# Reshaping a minibinder against H/ACA ribonucleoprotein complex subunit 2

The starting design was a helical, 80-residue minibinder set against eukaryotic H/ACA ribonucleoprotein complex subunit 2. All structures and binding effects described here were computed, and none was tested experimentally.

Target: MDDVSPKAYPLAEQKLTQDILNLVSQAYSYSQLKKGANESTKSLNRGLSEFIVMAADTQPLEILLHLPLLCEDKNVPYVFVRSKQALGRACGVNRPVVACSVMSKDGSQLKQQIQDIQKRIEKLLI

Starting binder: DEEYYREVAEEFIEIAMGASDEDIEELLEELRSNPRVYDAFVEVMFFDDDEYDEEDIEDQLRGLQRYGKREEAKRRARRR

Co-folded model of the target and the binder:
Amino acid sequence: MDDVSPKAYPLAEQKLTQDILNLVSQAYSYSQLKKGANESTKSLNRGLSEFIVMAADTQPLEILLHLPLLCEDKNVPYVFVRSKQALGRACGVNRPVVACSVMSKDGSQLKQQIQDIQKRIEKLLI
Amino acid sequence: DEEYYREVAEEFIEIAMGASDEDIEELLEELRSNPRVYDAFVEVMFFDDDEYDEEDIEDQLRGLQRYGKREEAKRRARRR
């Protein structure tokens, strides 16, 4: 549990993690989620991502480490949570997920929750 | 063979992070010419995705290259 790489920055604490995973689960239900490191890369390049969630226990972690740089290029907030298993469950699958993208959608019922999470993530990146 | 797959992927990651653009092209050619290496690389790098193509693979390698250049710049700045 405590062997999180310092490269998994920023790492959400327990409360923020729960709020992120709840929002990811809702985004899945509203068809506003892309799951997978490659799908997240594509959604970032297409300008469709509101924020990116990654799993700090990914082995090897380096498979994710281009995503922070791409997020910075696109001005998209990004954050790590501790567990790929928990992220997978939030994404609606019975397998680990190491990265996912919460997507932009016009008229989204999740707009305010997404904005709240974005602001909280941005404060970690200071 | 999980151990082999992990070793191949970690080697490609390490090489890509220190690579020139020409080195990236050589890595892509190795993947094209060696199906066993290709299978190992994609199993580690893309296991949580349903689909990917060669553009996706190139983007991944160049992303690792960019990350590696940034990490090297940090190490040089710390020493100075």
């Amino acid at each position: 549990m405590d062997d999180v790489s310092p490269k998994a920055y920023p790492l959400a604490e327990q409360k923020l993690t729960q709020d992120i995973l709840n929002l990811v689960s809702q985004a899945y239900s509203y068809s506003q989620l892309k799951k997978g490191a490659n799908e997240s890369t594509k959604s970032l390049n297409r300008g469709l991502s509101e924020f990116i969630v990654m799993a700090a226990d990914t082995q090897p972690l380096e498979i994710l480490l281009h995503l922070p740089l791409l997020c910075e290029d696109k001005n998209v907030p990004y954050v790590f949570v501790r567990s790929k298993q928990a992220l997978g469950r939030a994404c609606g699958v019975n397998r680990p997920v190491v990265a996912c993208s919460v997507m932009s959608k016009d008229g989204s019922q999740l707009k305010q929750q997404i904005q709240d999470i974005q602001k909280r993530i941005e404060k970690l990146l200071i | 063979d999980e151990e082999y797959y992990r070793e191949v992927a970690e080697e490609f990651i390490e090489i890509a992070m220190g690579a020139s653009d020409e080195d990236i092209e050589e890595l892509l050619e190795e993947l094209r010419s060696n199906p066993r290496v290709y299978d190992a690389f994609v199993e580690v790098m893309f296991f949580d995705d349903d689909e990917y193509d060669e553009e996706d693979i190139e983007d991944q390698l160049r992303g690792l290259q960019r990350y590696g250049k940034r990490e090297e710049a940090k190490r040089r700045a710390r020493r100075r």

The binder's loop after helix 3 lay against the target's Gly36–Glu39 stretch and Val98, with binder Asp48 and Asp49 hydrogen-bonding to the backbone there. Helices 1 and 3 covered target Pro60, Glu62 and Ile63. Helix 4 ran from target Asn38 and Lys42 to the helical face bearing Leu65, His66, Leu69, Glu72 and Asp73. Each round mutated the running best binder.

## Round 1: Phe47Leu + Asp59Thr + Arg66Glu + Arg70Met

Phe47 rested on target Val98 and Asp59 grazed target Asn45. Arg66 and Arg70 flanked target Leu69, forming salt bridges to target Asp73 and Glu72, respectively.

Predicted binding was essentially unchanged, and the starting design stayed. Leu47 and Met70 preserved the nonpolar contacts, but both salt bridges disappeared. Added contacts from binder Asp48 may have compensated.

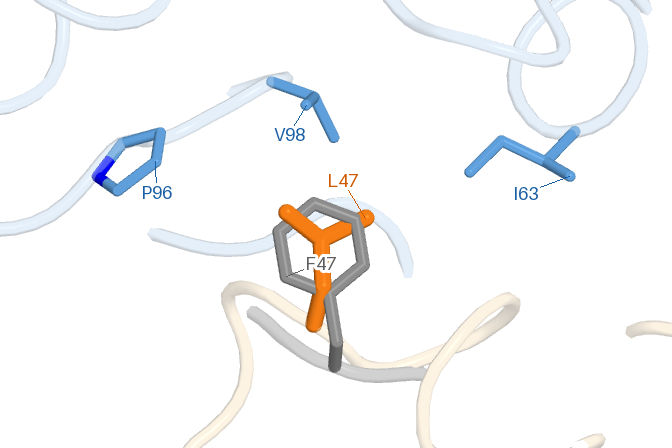
Phe47Leu, with the old side chain gray, the new one orange, and target Ile63, Pro96 and Val98 blue. Dashes in these pictures mark polar contacts in a single prediction; the discussion ignores those that don't recur across predictions.

## Round 2: Ile13Leu + Met17Arg + Gly18Ala + Leu27Phe

Ile13 lay against target Pro60 and Glu62, and Met17 brushed the latter. Gly18 and Leu27 had no consistent target partner.

The modelled interface deteriorated. Arg17 paired with target Glu62 but also approached target Lys7, while Leu13 made only glancing contact. Charge repulsion and looser packing may have outweighed the new salt bridge.

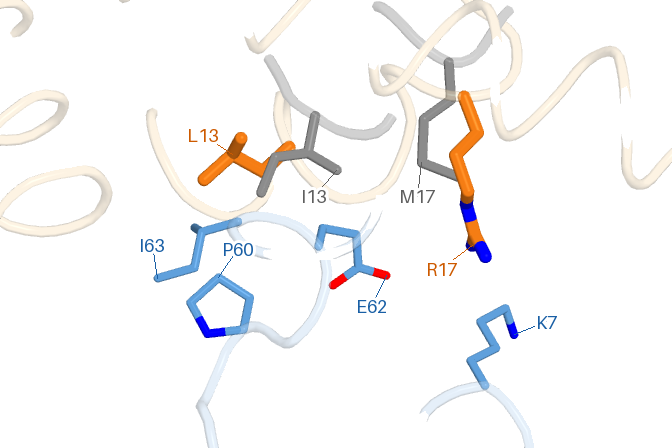
Ile13Leu + Met17Arg beside target Lys7, Pro60, Glu62 and Ile63.

## Round 3: Arg66Asn + Tyr67Gln

Arg66 contacted target Leu69 and Asp73, while Tyr67 covered target Leu65 and Leu69.

This pair was expected to reduce affinity. Asn66 lost steady contact, although Gln67 still reached both leucines and hydrogen-bonded to the backbone of target His66. Glutamine may cover leucines less well than an aromatic ring does, but the lost salt bridge could also have contributed.

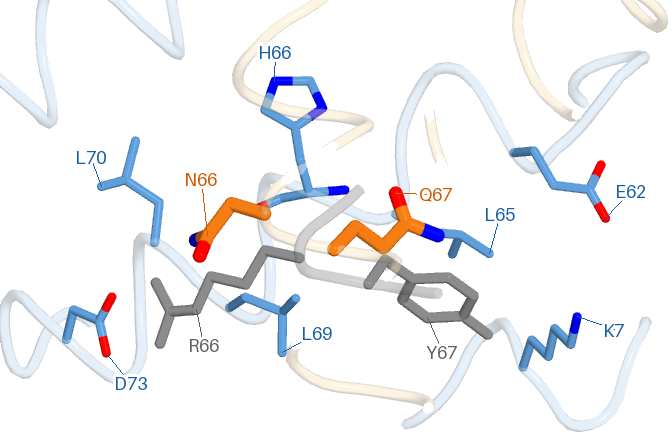
Arg66Asn + Tyr67Gln facing target Leu65, His66, Leu69 and Asp73.

## Round 4: Gln60His

Gln60 hydrogen-bonded to target His66 and the backbone of target Ile63.

The calculation had no clear preference, so glutamine stayed. His60 lay against target His66 and kept that hydrogen bond but lost the one to the backbone, apparently an even trade.

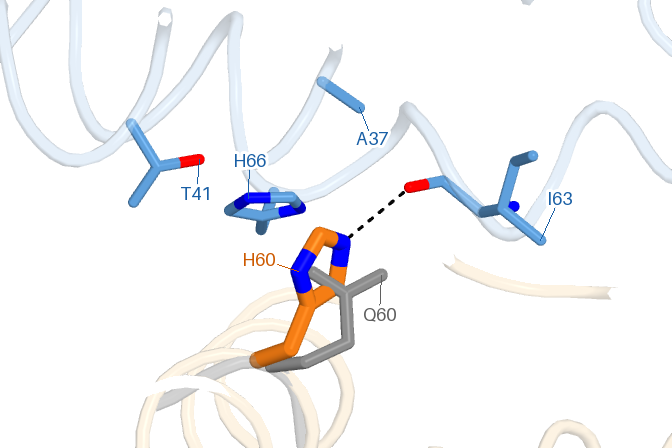
Gln60His near target Ile63 and His66.

## Round 5: Ile13Met + Asp56Ala + Tyr67Met + Arg70Lys

Asp56 hydrogen-bonded to target Asn38 and paired with target Lys42. Ile13 met target Pro60 and Glu62, Tyr67 covered the target leucines, and Arg70 reached target Leu69 and Glu72.

The combination was strongly disfavored by the calculation, and the binder could not be placed reliably. Removing the Asp56 carboxylate is a plausible cause, though that change was never tried alone.

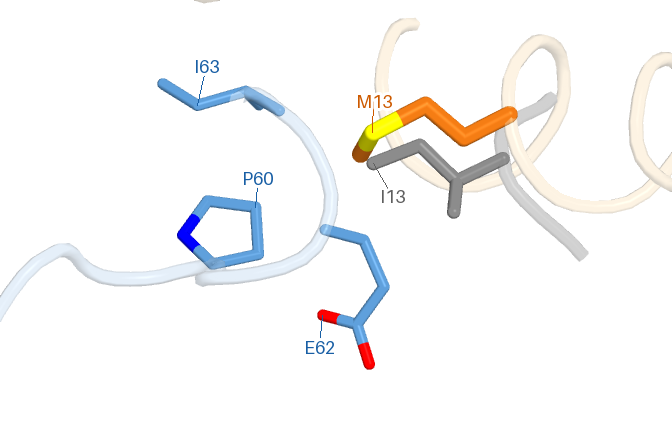
Ile13Met with target Pro60, Glu62 and Ile63.

## Round 6: Glu11Asp + Leu64Met

Glu11 made no lasting target contact, and Leu64 only skimmed target Glu62 and His66.

Expected affinity held level, and neither mutation was kept. Neither new side chain engaged the target, suggesting that these conservative changes were peripheral.

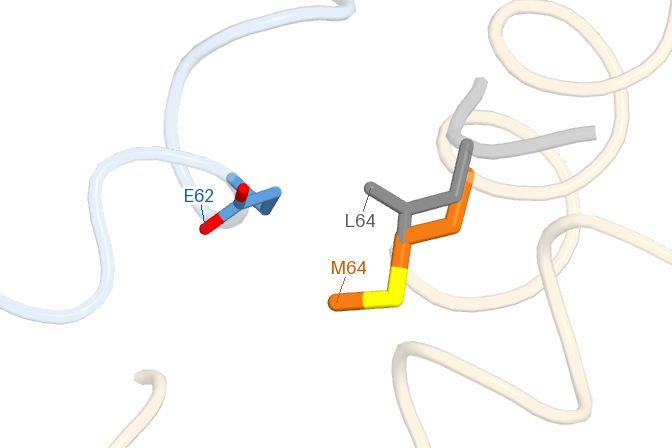
Leu64Met near target Glu62.

## Round 7: Asp49Ser

Asp49 sat against target Gly36 and Asn38 and hydrogen-bonded to the backbone of target Asn38 and Glu39, close to that glutamate's negative charge.

The variant was predicted to bind more tightly and became the running best. Ser49 retained the backbone bond to target Asn38 and hydrogen-bonded to target Glu39 itself. A small, neutral hydroxyl probably relieved repulsion here, even though binder Asp50 now approached the same glutamate.

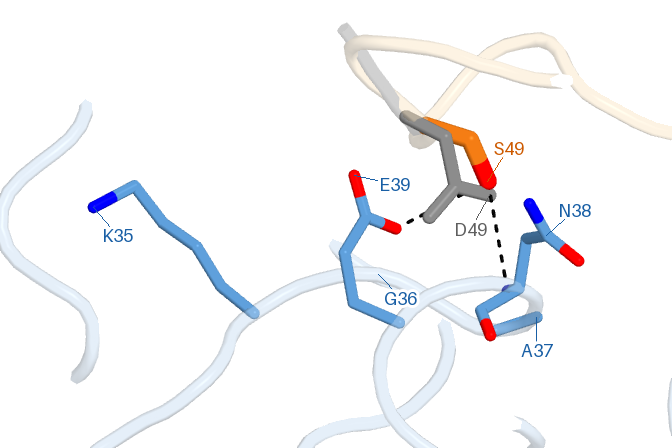
Asp49Ser against target Gly36, Asn38 and Glu39.

## Round 8: Asp48Met + Glu51Trp

Asp48 touched target Gly36 and hydrogen-bonded to the backbone of target Ala37 and Val98. Glu51 bonded through its own backbone to target Asn38.

The modelled interface deteriorated sharply, leaving no dependable binding arrangement. Methionine cannot reproduce a carboxylate's hydrogen bonds, which may explain the loss, although the bulky tryptophan could share responsibility.

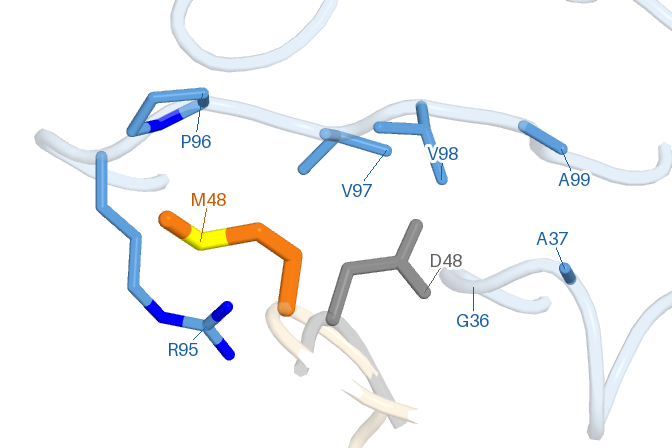
Asp48Met among target Gly36, Ala37, Arg95 and Val98.

## Round 9: Asp48Ile + Tyr67Val

Asp48 linked the target backbone at Ala37 and Val98, while Tyr67 lay on the target's leucine patch.

Much weaker binding was predicted, again without a trustworthy placement. Both variants with a nonpolar residue 48 fared alike, pointing to aspartate as an anchor, though neither isolated it.

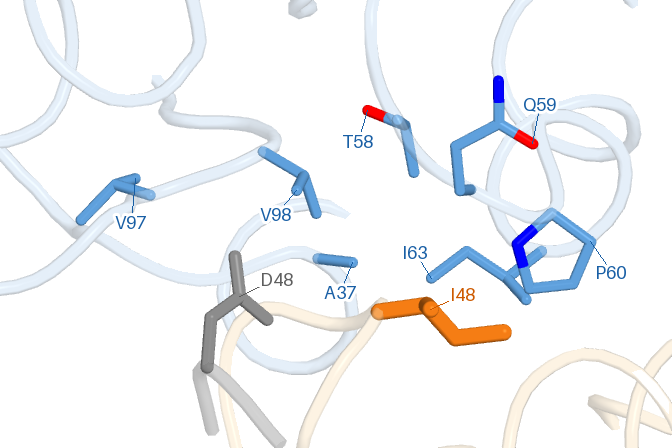
Asp48Ile, laid onto the earlier design's pose, near target Ala37, Val97 and Val98.

## Round 10: Met45Glu + Ser49Glu + Leu64Ala + Arg70Lys

Met45 contacted target Ile63, and Ser49 bonded to target Asn38 and Glu39. Leu64 now leaned on target Glu62, while Arg70 met target Leu69 and Glu72.

The calculation strongly disfavored this set and left the binder's position uncertain. Putting one carboxylate beside a nonpolar isoleucine and another beside a glutamate was probably costly.

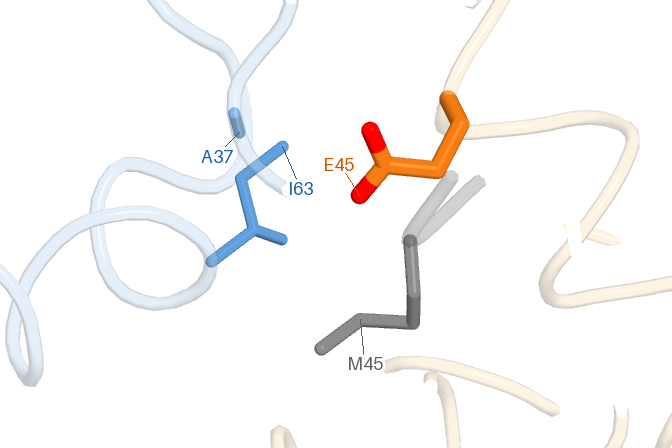
Met45Glu, superimposed on the earlier design's pose, with target Ala37 and Ile63.

## Round 11: Met45Val + Phe47Pro

In the running best, both residues touched target Ile63, and Phe47 also covered target Val98.

The modelled interface improved, and both mutations were carried forward. Val45 and Pro47 kept the same partners, while binder Asp48 gained contact with target Val97 and a hydrogen bond to the backbone of target Ala99. Binder Ile13 loosened and Ser49 lost its backbone bond. Smaller side chains, or proline's rigidity, may have seated the loop better.

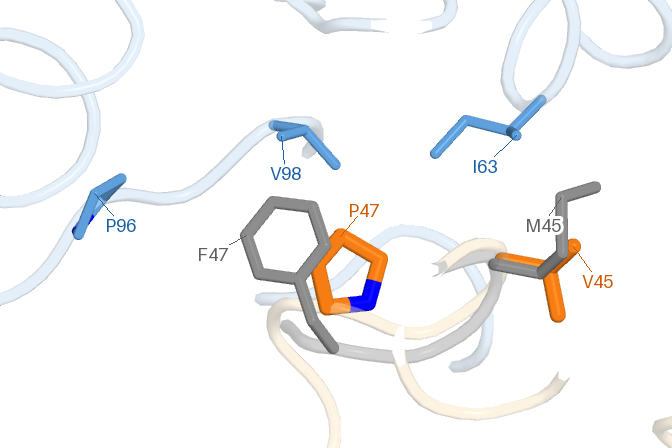
Met45Val + Phe47Pro against target Ile63, Pro96 and Val98.

## Round 12: Glu10Leu + Val44Ile + Val45Met + Ser49Asp

Glu10 had no regular target partner. Val44, Val45 and Ser49 met target Pro60, Ile63 and Glu39, respectively.

Predicted affinity fell steeply. Leu10 and Ile44 touched target Pro60, Met45 kept target Ile63, and Asp49 made backbone hydrogen bonds but returned its charge to the vicinity of target Glu39. Renewed repulsion would agree with round 7, though it need not explain the whole loss.

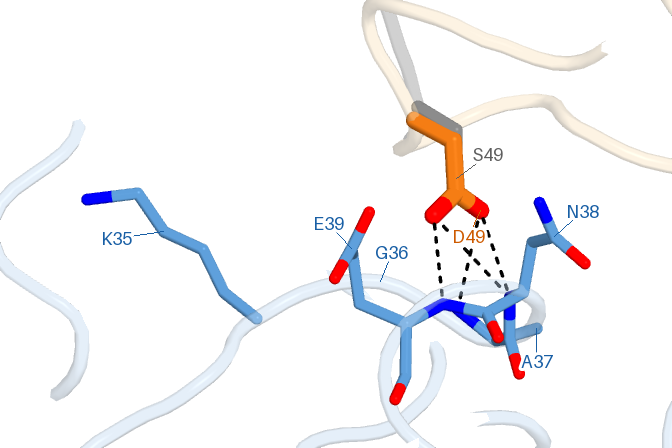
Ser49Asp alongside target Gly36, Ala37, Asn38 and Glu39.

## Round 13: Arg78Ala

Arg78, near the end of helix 4, had no persistent contact with the target.

The modelled interface was about as good as before, and arginine stayed. Ala78 did not engage the target either, so this side chain probably contributed little.

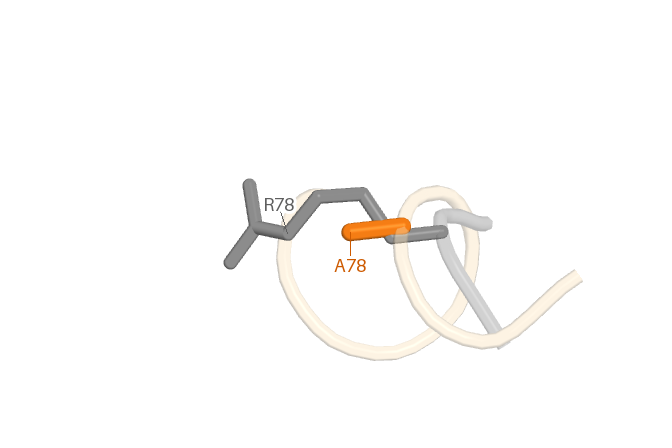
Arg78Ala, with no target residue close enough to draw.

## Round 14: Val44Ile

Val44, in helix 3, rested against target Pro60.

The mutation was neutral in the calculation and was not retained. Ile44 met the same proline, apparently gaining nothing from its extra carbon. Alone, it was therefore unlikely to have caused the loss in round 12.

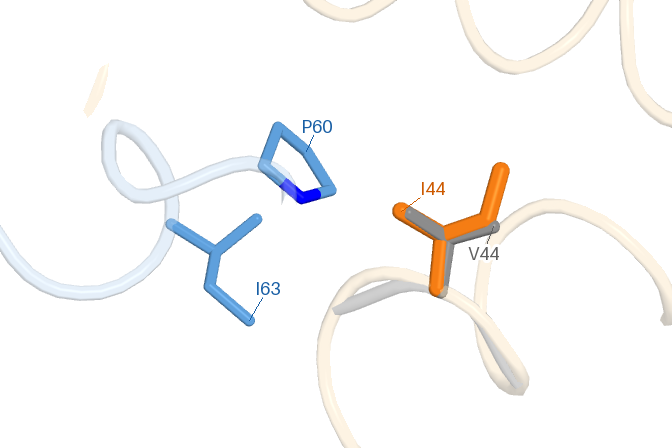
Val44Ile beside target Pro60 and Ile63.

## Round 15: Ile13Val + Val44Ile

Ile13 by now only grazed target Pro60, Glu62 and Ile63, while Val44 still contacted the proline.

Predicted binding scarcely moved, leaving the running best in place. Val13 lost steady contact and Ile44 stayed on target Pro60, suggesting that position 13 now carried little of the interface.

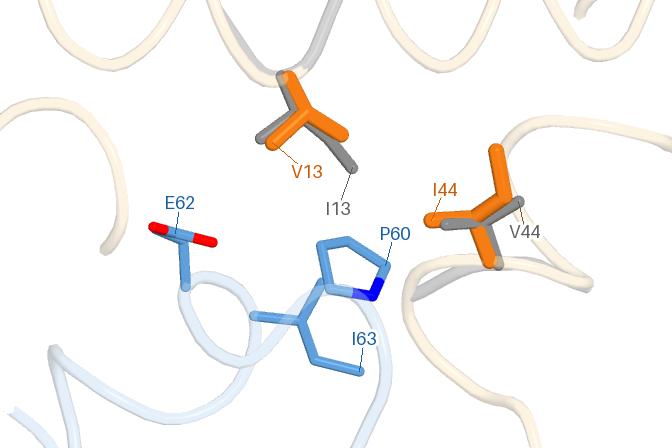
Ile13Val + Val44Ile facing target Pro60, Glu62 and Ile63.

## Round 16: Ile13Val + Met17Gln + Tyr38Arg + Lys69Arg

Ile13 lightly touched the same patch, and Met17 lay against target Glu62. Tyr38 in helix 3 and Lys69 in helix 4 lacked steady target contacts.

Together these mutations were expected to enhance affinity, and all were kept. Val13 remained marginal, Gln17 rested on target Glu62, and binder Glu14 brought a like charge near that glutamate. A polar amide may suit an acidic neighbor better than methionine does, but the contacts do not clearly explain the gain.

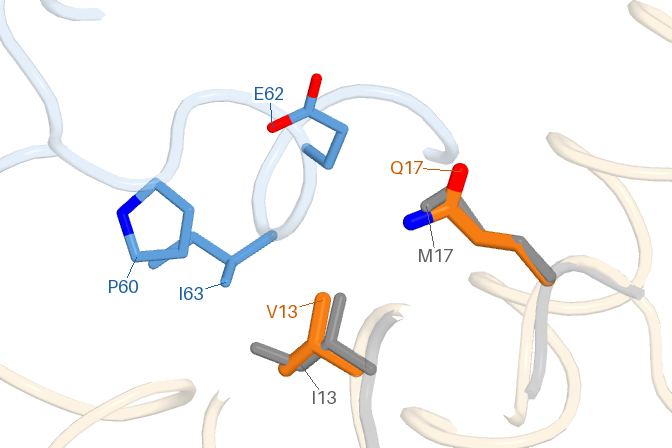
Ile13Val + Met17Gln near target Pro60, Glu62 and Ile63.

## Round 17: Gly63Thr

Gly63, in helix 4, just brushed target His66.

The variant was predicted to bind far more weakly and was dropped. Thr63 pressed against the histidine, while binder Gln60 lost its bond to the target Ile63 backbone and binder Asp56 lost its packing against target Asn38. The added bulk probably shifted helix 4 from its seat.

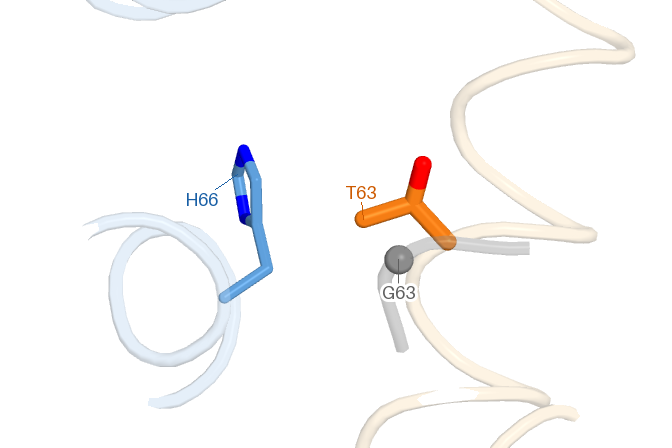
Gly63Thr opposite target His66.

## The final design

The overall best came from round 16 and was predicted to bind far more tightly than the start, with a confidently modelled interface. It carried Ile13Val + Met17Gln + Tyr38Arg + Met45Val + Phe47Pro + Asp49Ser + Lys69Arg.

Final binder: DEEYYREVAEEFVEIAQGASDEDIEELLEELRSNPRVRDAFVEVVFPDSDEYDEEDIEDQLRGLQRYGRREEAKRRARRR

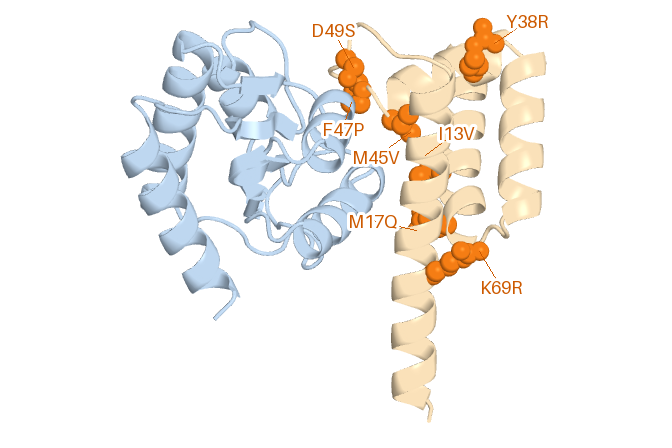
The final complex, with the target pale blue, the binder pale orange and side chains that differ from the start as orange spheres.

## What this target wants

The predictions favor a binder loop with aspartate at 48, bonding to the target backbone at Ala37, Val98 and Ala99, and a small, neutral serine at 49 facing target Glu39. Compact, nonpolar Val45 and Pro47 were favored together over target Ile63 and Val98, while valine or isoleucine at binder position 44 suited target Pro60. Binder Gln17 beside target Glu62 was favored only as part of a group.

Along helix 4, the favored designs kept Asp56 for target Asn38 and Lys42, a hydrogen-bonding residue at 60, and glycine at 63 to leave room for target His66. Binder Tyr67, Arg66 and Arg70 covered the target leucines, although the arginines' salt bridges were dispensable in one combination.

The calculations argue against added bulk at binder position 63 and negative charge at 49. With less certainty, because other mutations accompanied them, they also discourage nonpolar replacements for Asp48, an acid at 45, and the loss of Asp56 or Tyr67.